# Nanobody variants against bacterial dihydrofolate reductase

The target was bacterial dihydrofolate reductase, the enzyme that reduces dihydrofolate to tetrahydrofolate. Its site comprised two helical stretches and nearby loops, mixing hydrophobic and basic side chains.

Target sequence: MPFAPASQTVTIIAALSENRVIGRGGGLPWHLPADLKRFKKLTLGHPVIMGRRTFDSIKRPLPDRTNIVVTRDASFTAEGVVVAHGLDEALAQAGDGLVFVAGGAEIYGLALSRADRLELTVVHARVDGDVRFPAFDPRDWQCTADERHEVDERHAYAFSFRTYARCAVGATA

Starting nanobody: QLQLVESGGGLVQAGGSMRLSCAASRNIDSFWTGWHRQAPGKQRELVAKINDGNTEFADSVKGRFTISRDNTKNTVYLQMNSLKVEDTAVYYCAADQIFFGDEYWGQGTQVTVSS

The predicted pose of the binder on its target:
């Protein structure tokens, strides 16, 4: 892209079950320490966009990352947070480079058409839950990395870290 | 920064009950919190953990132990019933903050189950 302004890469980062559950009762239906460490590793030093409900659940901004909170509430402010009133504003506030979208479900839904990459942790189980990751067409995405982790003494579920890149119609790798 | 302090350990007769408490130095709403244990010469193993009503238990304690959390007191409780000599260990409180990727551990409390 030699003539474009400096570029932005939008990455959705999420953990979801095989039936696309991402939440239950205001929390996570699983505890995957390896996934929590991976989330930190991938996002550290980069802007993270999240919805208001996700921010409320963590109570304070993630350290060493620009925290951008998307809300329709014109009066919302929080220390250490950049407030945006829609995804377009959030992406503009994030600036050039790698930008992560960390949920919740509404924000994932808005971001899916804009994302260049998906960093998904697929939990190999069907679980009950009340919040789901939006459906997406797997034909639009190429899996470029797939790292499986088995059940162990710290992980009650098997899971896989999968990286997807959006398919470019007619483009050559 | 999160500090975790366990209490409630001690000596108990097999078949008895004991309740452990873990006081956190600040709000733990966004944490997976719970208990691990380490018997002499053994590796540390999960006992139970909880986040907003979601729980996980080691198979060896299912049906005998329950876990709960009082967010207004920033305290996690482990209720241990039908205790066995095999439950003898140092019990550690642990917390792992969702999205932050940081783990915190208490100093441990000794539980000794006598036959």
């Amino acid at each position: 892209m030699p003539f474009a302004p400096a570029s932005q890469t939008v990455t959705i980062i999420a953990a979801l079950s095989e039936n696309r559950v991402i939440g239950r009762g205001g929390g996570l239906p699983w505890h995957l320490p390896a996934d929590l460490k991976r989330f930190k590793k991938l996002t550290l030093g980069h802007p993270v966009i999240m919805g208001r409900r996700t921010f409320d659940s963590i109570k304070r901004p993630l350290p060493d990352r620009t925290n951008i909170v998307v809300t329709r509430d014109a009066s919302f402010t929080a220390e250490g947070v950049v407030v945006a009133h829609g995804l377009d504003e959030a992406l503009a506030q994030a600036g050039d480079g790698l930008v992560f979208v960390a949920g919740g479900a509404e924000i994932y839904g808005l971001a899916l058409s804009r994302a260049d990459r998906l960093e998904l942790t697929v939990v190999h189980a069907r679980v009950d839950g009340d919040v789901r990751f939006p459906a997406f067409d797997p034909r639009d995405w190429q899996c470029t990395a797939d790292e499986r982790h088995e059940v162990d003494e710290r992980h009650a579920y098997a899971f896989s870290f999968r990286t997807y890149a959006r398919c470019a119609v007619g483009a050559t790798a | 920064q999160l500090q975790l302090v366990e209490s409630g350990g001690g000596l108990v007769q097999a078949g008895g009950s004991m309740r452990l408490s873990c006081a956190a130095s600040r709000n733990i709403d966004s944490f997976w919190t719970g208990w691990h244990r380490q018997a002499p010469g053994k590796q540390r193993e999960l006992v139970a953990k909880i986040n907003d009503g979601n729980t996980e238990f080691a198979d060896s304690v299912k049906g005998r132990f329950t876990i709960s959390r009082d967010n207004t007191k920033n305290t996690v409780y482990l209720q241990m019933n039908s205790l066995k000599v095999e439950d003898t260990a140092v019990y550690y409180c642990a917390a792992d903050q969702i999205f932050f990727g940081d783990e915190y551990w208490g100093q441990g409390t000794q539980v000794t189950v006598s036959s």

All structures were computer models, and every outcome was predicted from them rather than measured. Numbering runs sequentially along each chain, without an antibody scheme. Each step was made on the current lead, initially the starting nanobody.

## The target's glycine-rich loop and its surroundings

Against the target, the form with D29W, W32T and I98M was predicted to perform worse than the start. Binder D29 had formed a salt bridge with target K59, binder W32 had lain against target W30 and H31, and binder I98 against target L28. The variant could not be placed reliably, leaving the responsible replacement unknown.

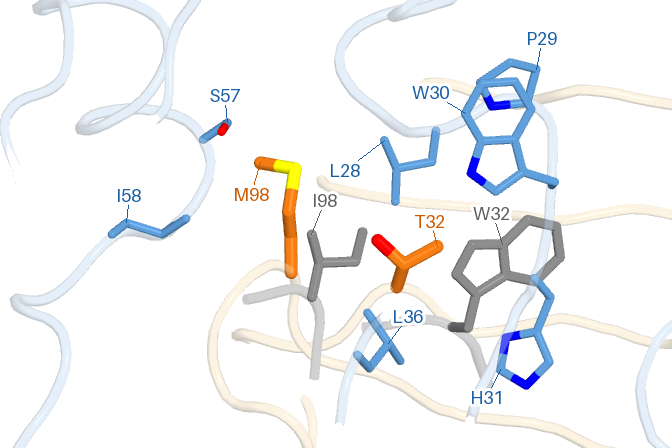
I98M and W32T near target L28, W30 and H31, with old side chains gray, new ones orange and target residues blue. Dashes in these pictures mark polar contacts in a single prediction; a bond that most other predictions lack is treated as absent in the text.

Were the binder to take on D52K, the predicted result would be a large improvement in binding. In CDR2, the aspartate had only grazed target G25 to G27, whereas lysine hydrogen-bonded to the G26 backbone. Exposed backbone carbonyls probably suited a donor better than an acid. D52K was carried forward, although CDR1 lost contacts with target I58 and K59.

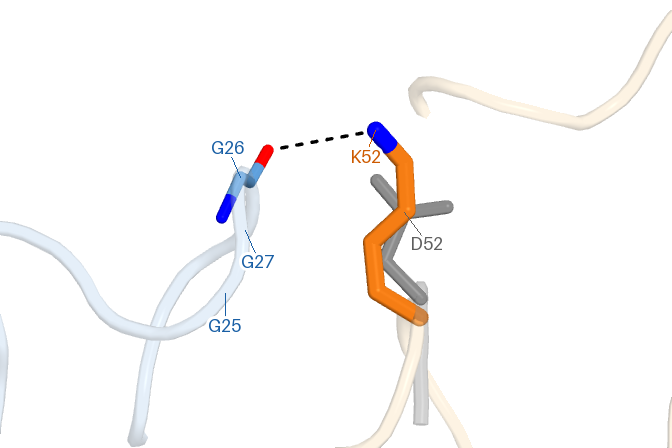
D52K beside target G25, G26 and G27.

## The hydrophobic pocket and its rim

Computed scoring of N51Y, F99M and F100R placed them below the current lead. Binder position 51 lost its hydrogen bond to the target L28 backbone. In CDR3, M99 still occupied the pocket of target F39, T54 and I58, while binder R100 gave up packing against target I58, R60 and L62 and bonded to the P61 backbone. Either loss could have mattered.

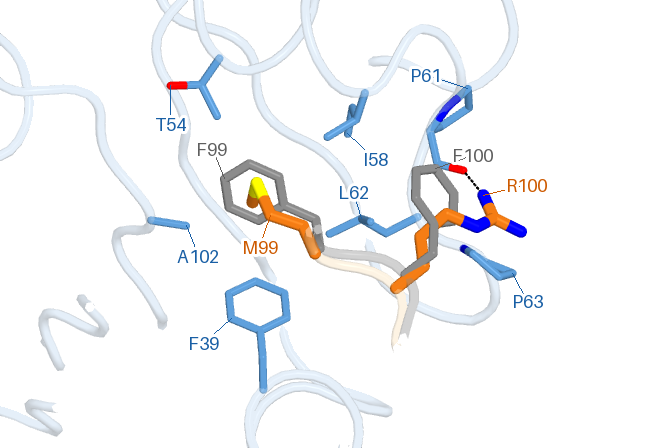
F99M and F100R among target F39, T54, I58 and P61 to P63.

The D29Q form performed worse than the current lead in the models. Both side chains made only glancing contact from CDR1 with target K59, but binder N51 lost its bond to the target L28 backbone. Weaker attraction to the basic rim may have contributed, though the local contacts gave no clear explanation.

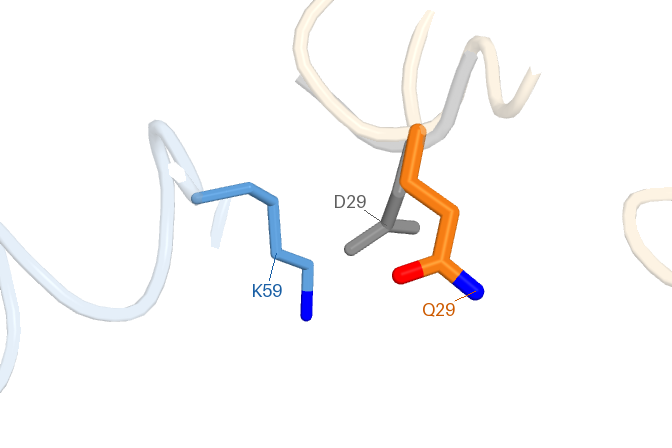
D29Q beside target K59.

Taking on N51S, E56I, F99M and F100R was predicted to weaken binding. Binder S51 no longer reached target L28, and binder I56 exchanged a backbone hydrogen bond for packing against target W30 and H31. Binder R100 again covered less of the rim than phenylalanine had. The step could not separate these effects.

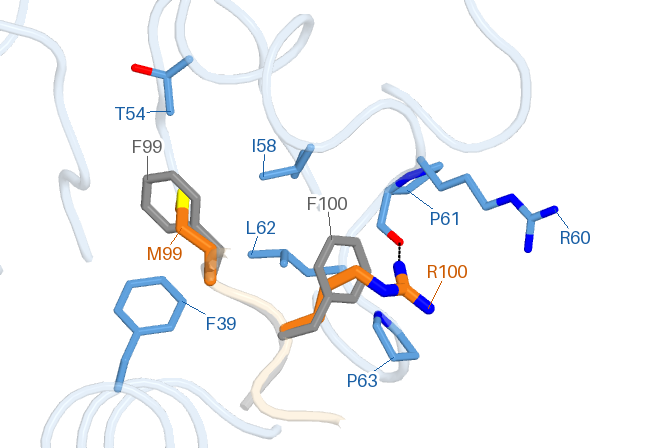
F99M and F100R with target F39, I58, R60 and L62.

Modelling put S30F, W32Q and D96L far below the current lead. Binder S30 had sat loosely by target S57 and I58, while binder W32 and D96 had both held target H31, through packing and, for D96, a hydrogen bond. No dependable complex emerged, but removing both partners of that histidine was a plausible cause.

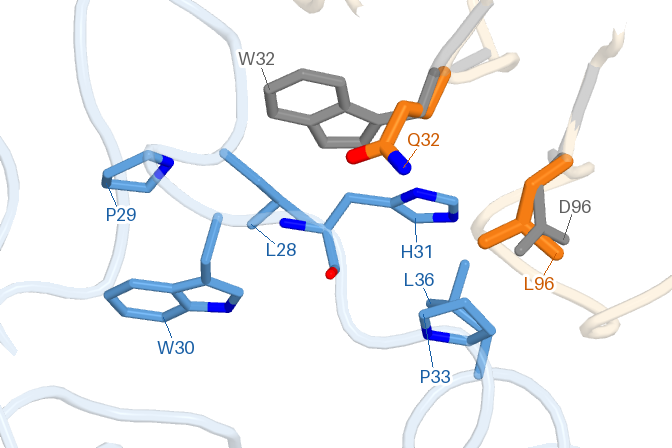
W32Q and D96L laid onto the earlier design's pose, near target W30, H31 and L36.

Against the target, the form with K52Y, Q97E, F99M and D102N was predicted to outperform the current lead. Binder Y52 lay against target G26 and G27, whose lack of side chains can accommodate a flat ring. Binder E97 gained a salt bridge to target R60, and the flexible M99 added target L62 to its pocket contacts. Binder N102 gave up the bridge to target K40, while binder D29 regained its bridge to target K59. All four replacements were kept, with no single one shown to be responsible.

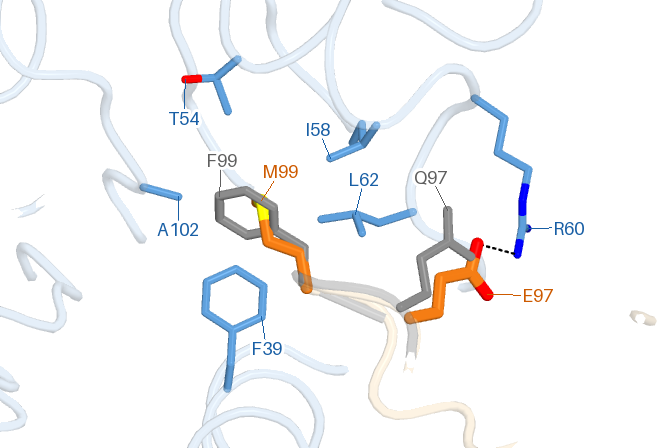
F99M and Q97E among target F39, T54, I58, R60 and L62.

## The surface around target R24 and H31

Adopting N27D, N54W, I98N and E103Q meant a large predicted loss of binding. Binder N54 had hydrogen-bonded to target R24 and the L28 backbone, in a niche where tryptophan may have been too bulky. The step also removed binder I98, which had touched target L28, and the charge of binder E103, which had paired with target R154. Binder N27 had been peripheral. Without a trustworthy arrangement for the variant, the cause stayed uncertain.

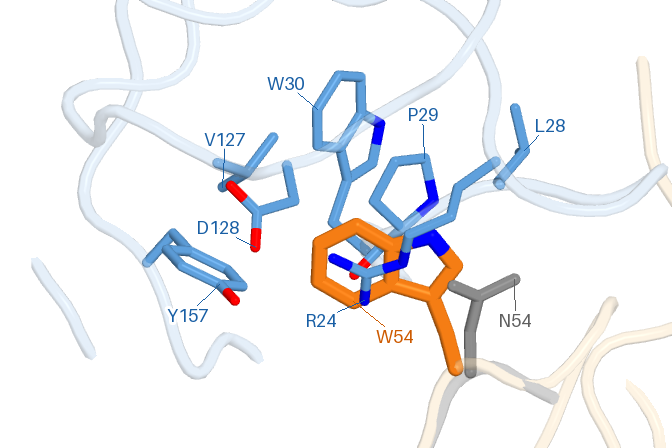
N54W laid onto the earlier design's pose, near target R24, L28 and P29.

Computed scoring placed E56V below the current lead. In CDR2, the glutamate had accepted a hydrogen bond from the target H31 backbone, whereas valine simply rested against that residue. So small a hydrophobic contact apparently did not repay the lost bond, even with new contacts elsewhere to target E153 and R154.

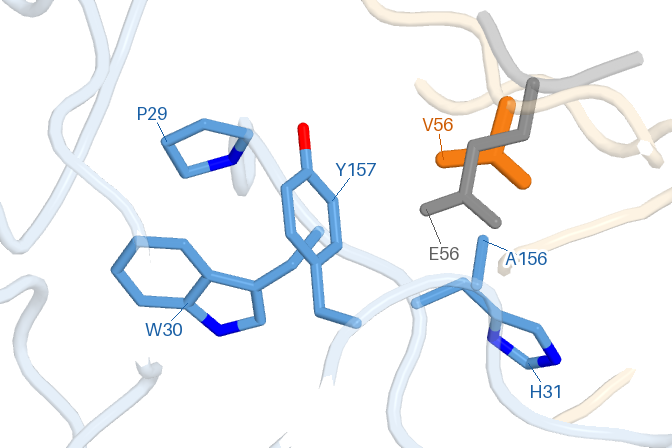
E56V near target P29, W30 and H31.

The form with D29K, W32H and M99I performed far worse than the current lead in the predictions, and its position on the target was unresolved. Lysine might have been repelled by target K59, histidine offered less surface to target L28, W30 and H31, and branched isoleucine might have fitted the F39 pocket poorly.

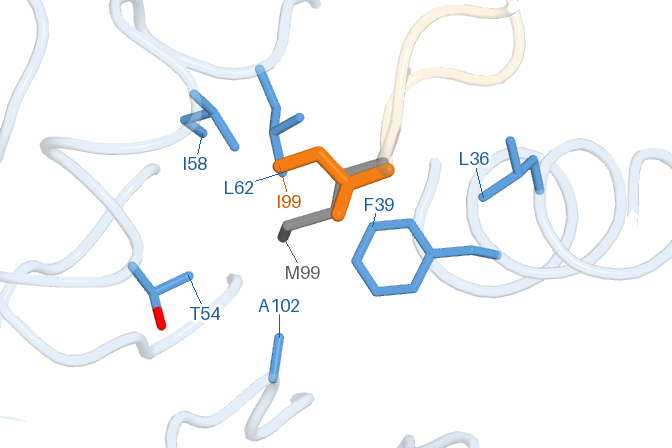
M99I laid onto the earlier design's pose, among target F39, T54, I58 and L62.

Were the binder to take on W32F, K49N and E56I, the expected result would be improved binding. Binder F32 lost tryptophan's bond to the target W30 backbone but nestled against target L28, H31 and L36. Binder N49 stayed against target H31 without lysine's hydrogen bonds, and binder I56 spanned target P29 to H31, more than valine had. Framework residues H36 and L46 gained hydrogen bonds to target R154 and E153, respectively. All three replacements were carried forward. The gain belonged to the combination, and E56I had also appeared in a losing one.

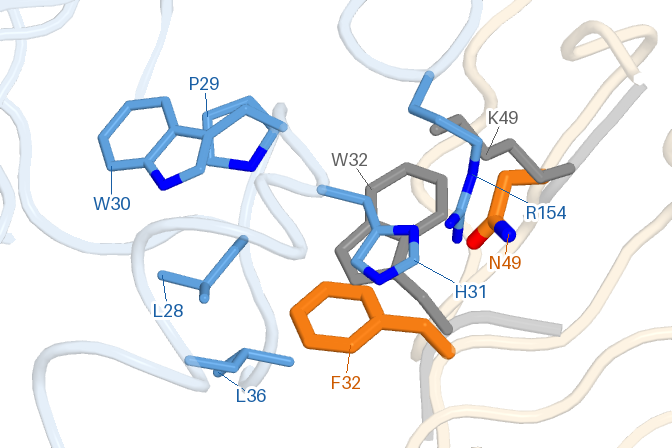
W32F and K49N near target L28, H31, L36 and R154.

## CDR3 between target K40 and P63

Modelling placed N102D about level with the current lead, which therefore kept N102. The aspartate restored the salt bridge to target K40, while binder I56 and D96 lost packing against target H31. Those changes may have cancelled out, or the bridge may have been worth little, as is common near solvent.

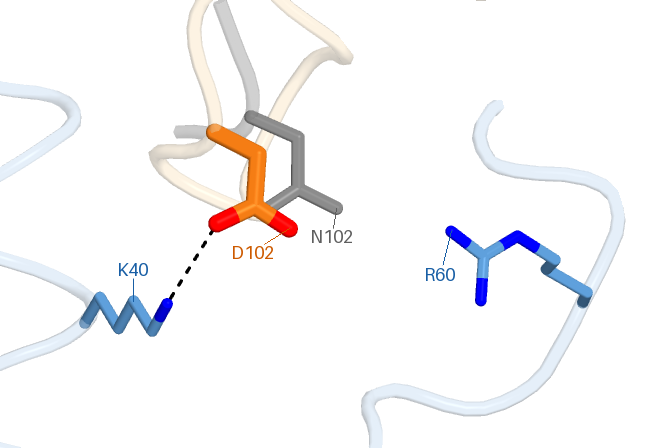
N102D with target K40 and R60.

Against the target, the form with N51S, F100Y and G101A was predicted to do worse than the current lead. Binder S51 lost the bond to the target L28 backbone. Binder Y100 bonded to the backbone of target R60 and P61 but left I58, and binder A101 reached target L36, K37 and K40. The added contacts apparently did not offset the losses.

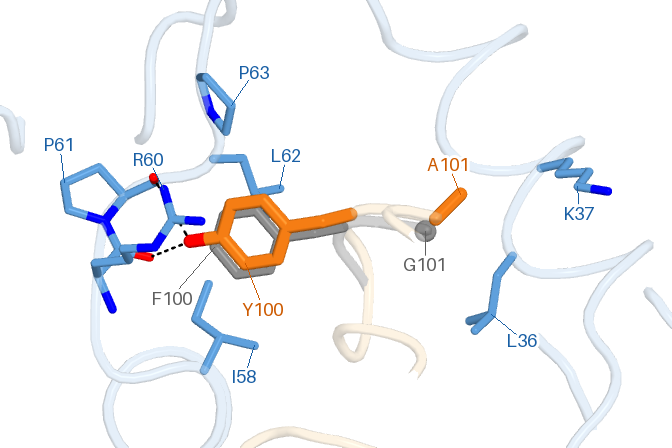
F100Y and G101A near target L36, K37, I58 and R60 to P63.

Taking on G101W left predicted binding essentially unchanged, and the replacement was not kept. Glycine had scarcely reached target L36, whereas tryptophan lay against both L36 and K37. Binder I56 and D96 again loosened from target H31. The position seemed to tolerate bulk without profiting from it.

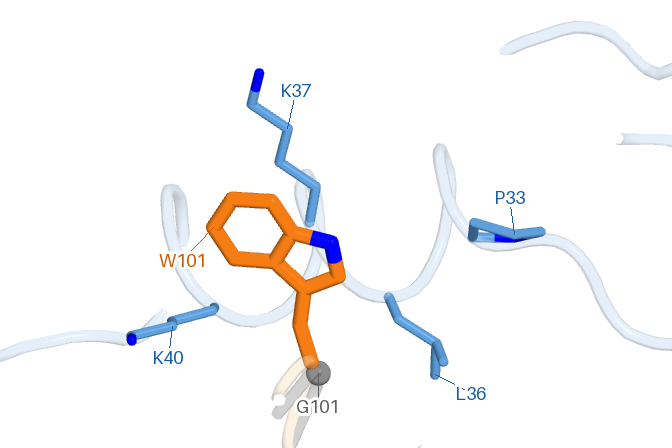
G101W beside target P33, L36, K37 and K40.

Computed scoring put S30G, N54S, D96E and F100N below the current lead. Binder G30 lost packing with target I58, binder S54 with target R24, L28 and P29, and binder N100 with most of the rim. Binder E96 gained a salt bridge to target R154, but binder E97 lost its own to target R60. Reduced packing was a likely cost, though no replacement was isolated.

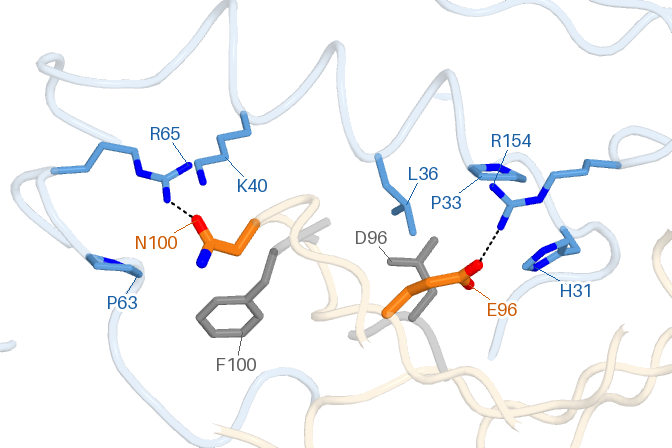
F100N and D96E near target H31, L36, P63, R65 and R154.

## The whole interface

The best design came from the W32F, K49N and E56I step and also carried D52Y, Q97E, F99M and D102N relative to the start. Its predicted binding was far better than the start's, and its interface was modelled with confidence.

Final sequence: QLQLVESGGGLVQAGGSMRLSCAASRNIDSFFTGWHRQAPGKQRELVANINYGNTIFADSVKGRFTISRDNTKNTVYLQMNSLKVEDTAVYYCAADEIMFGNEYWGQGTQVTVSS

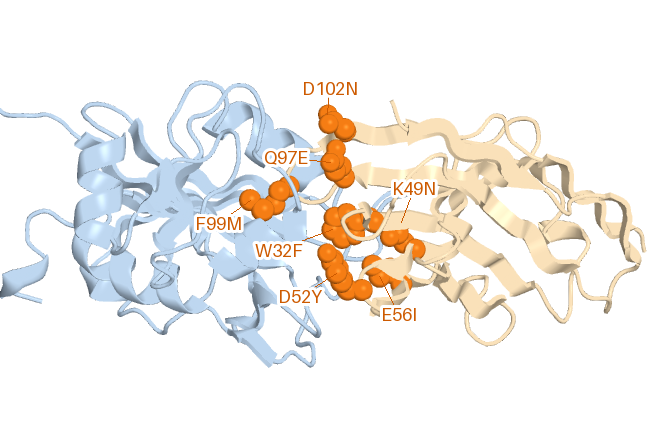
The final complex, with the target pale blue, the binder pale orange and side chains that differ from the start as orange spheres.

The predictions favored a binder with hydrophobic side chains on two patches. Binder M99 filled the target F39 pocket, with aromatic F100 across its rim, while binder F32 and I56 covered the surface around target H31. At binder position 52, lysine or tyrosine reached the glycine-rich loop that aspartate had hardly touched.

Polar contacts surrounded these patches. Binder N51 and N54 bonded to the target's loop backbone, binder D96 held target H31, and the binder's acidic E97 and E103 paired with target R60 and R154.

The models argued against aspartate at binder position 52, glutamine at 29 and valine at 56, each compared singly. More tentatively, they disfavored combinations that replaced binder N51, N54, D96, I98 or F100, or put a smaller polar residue at 32. Extra bulk at 101 or an acid at 102 brought no predicted gain.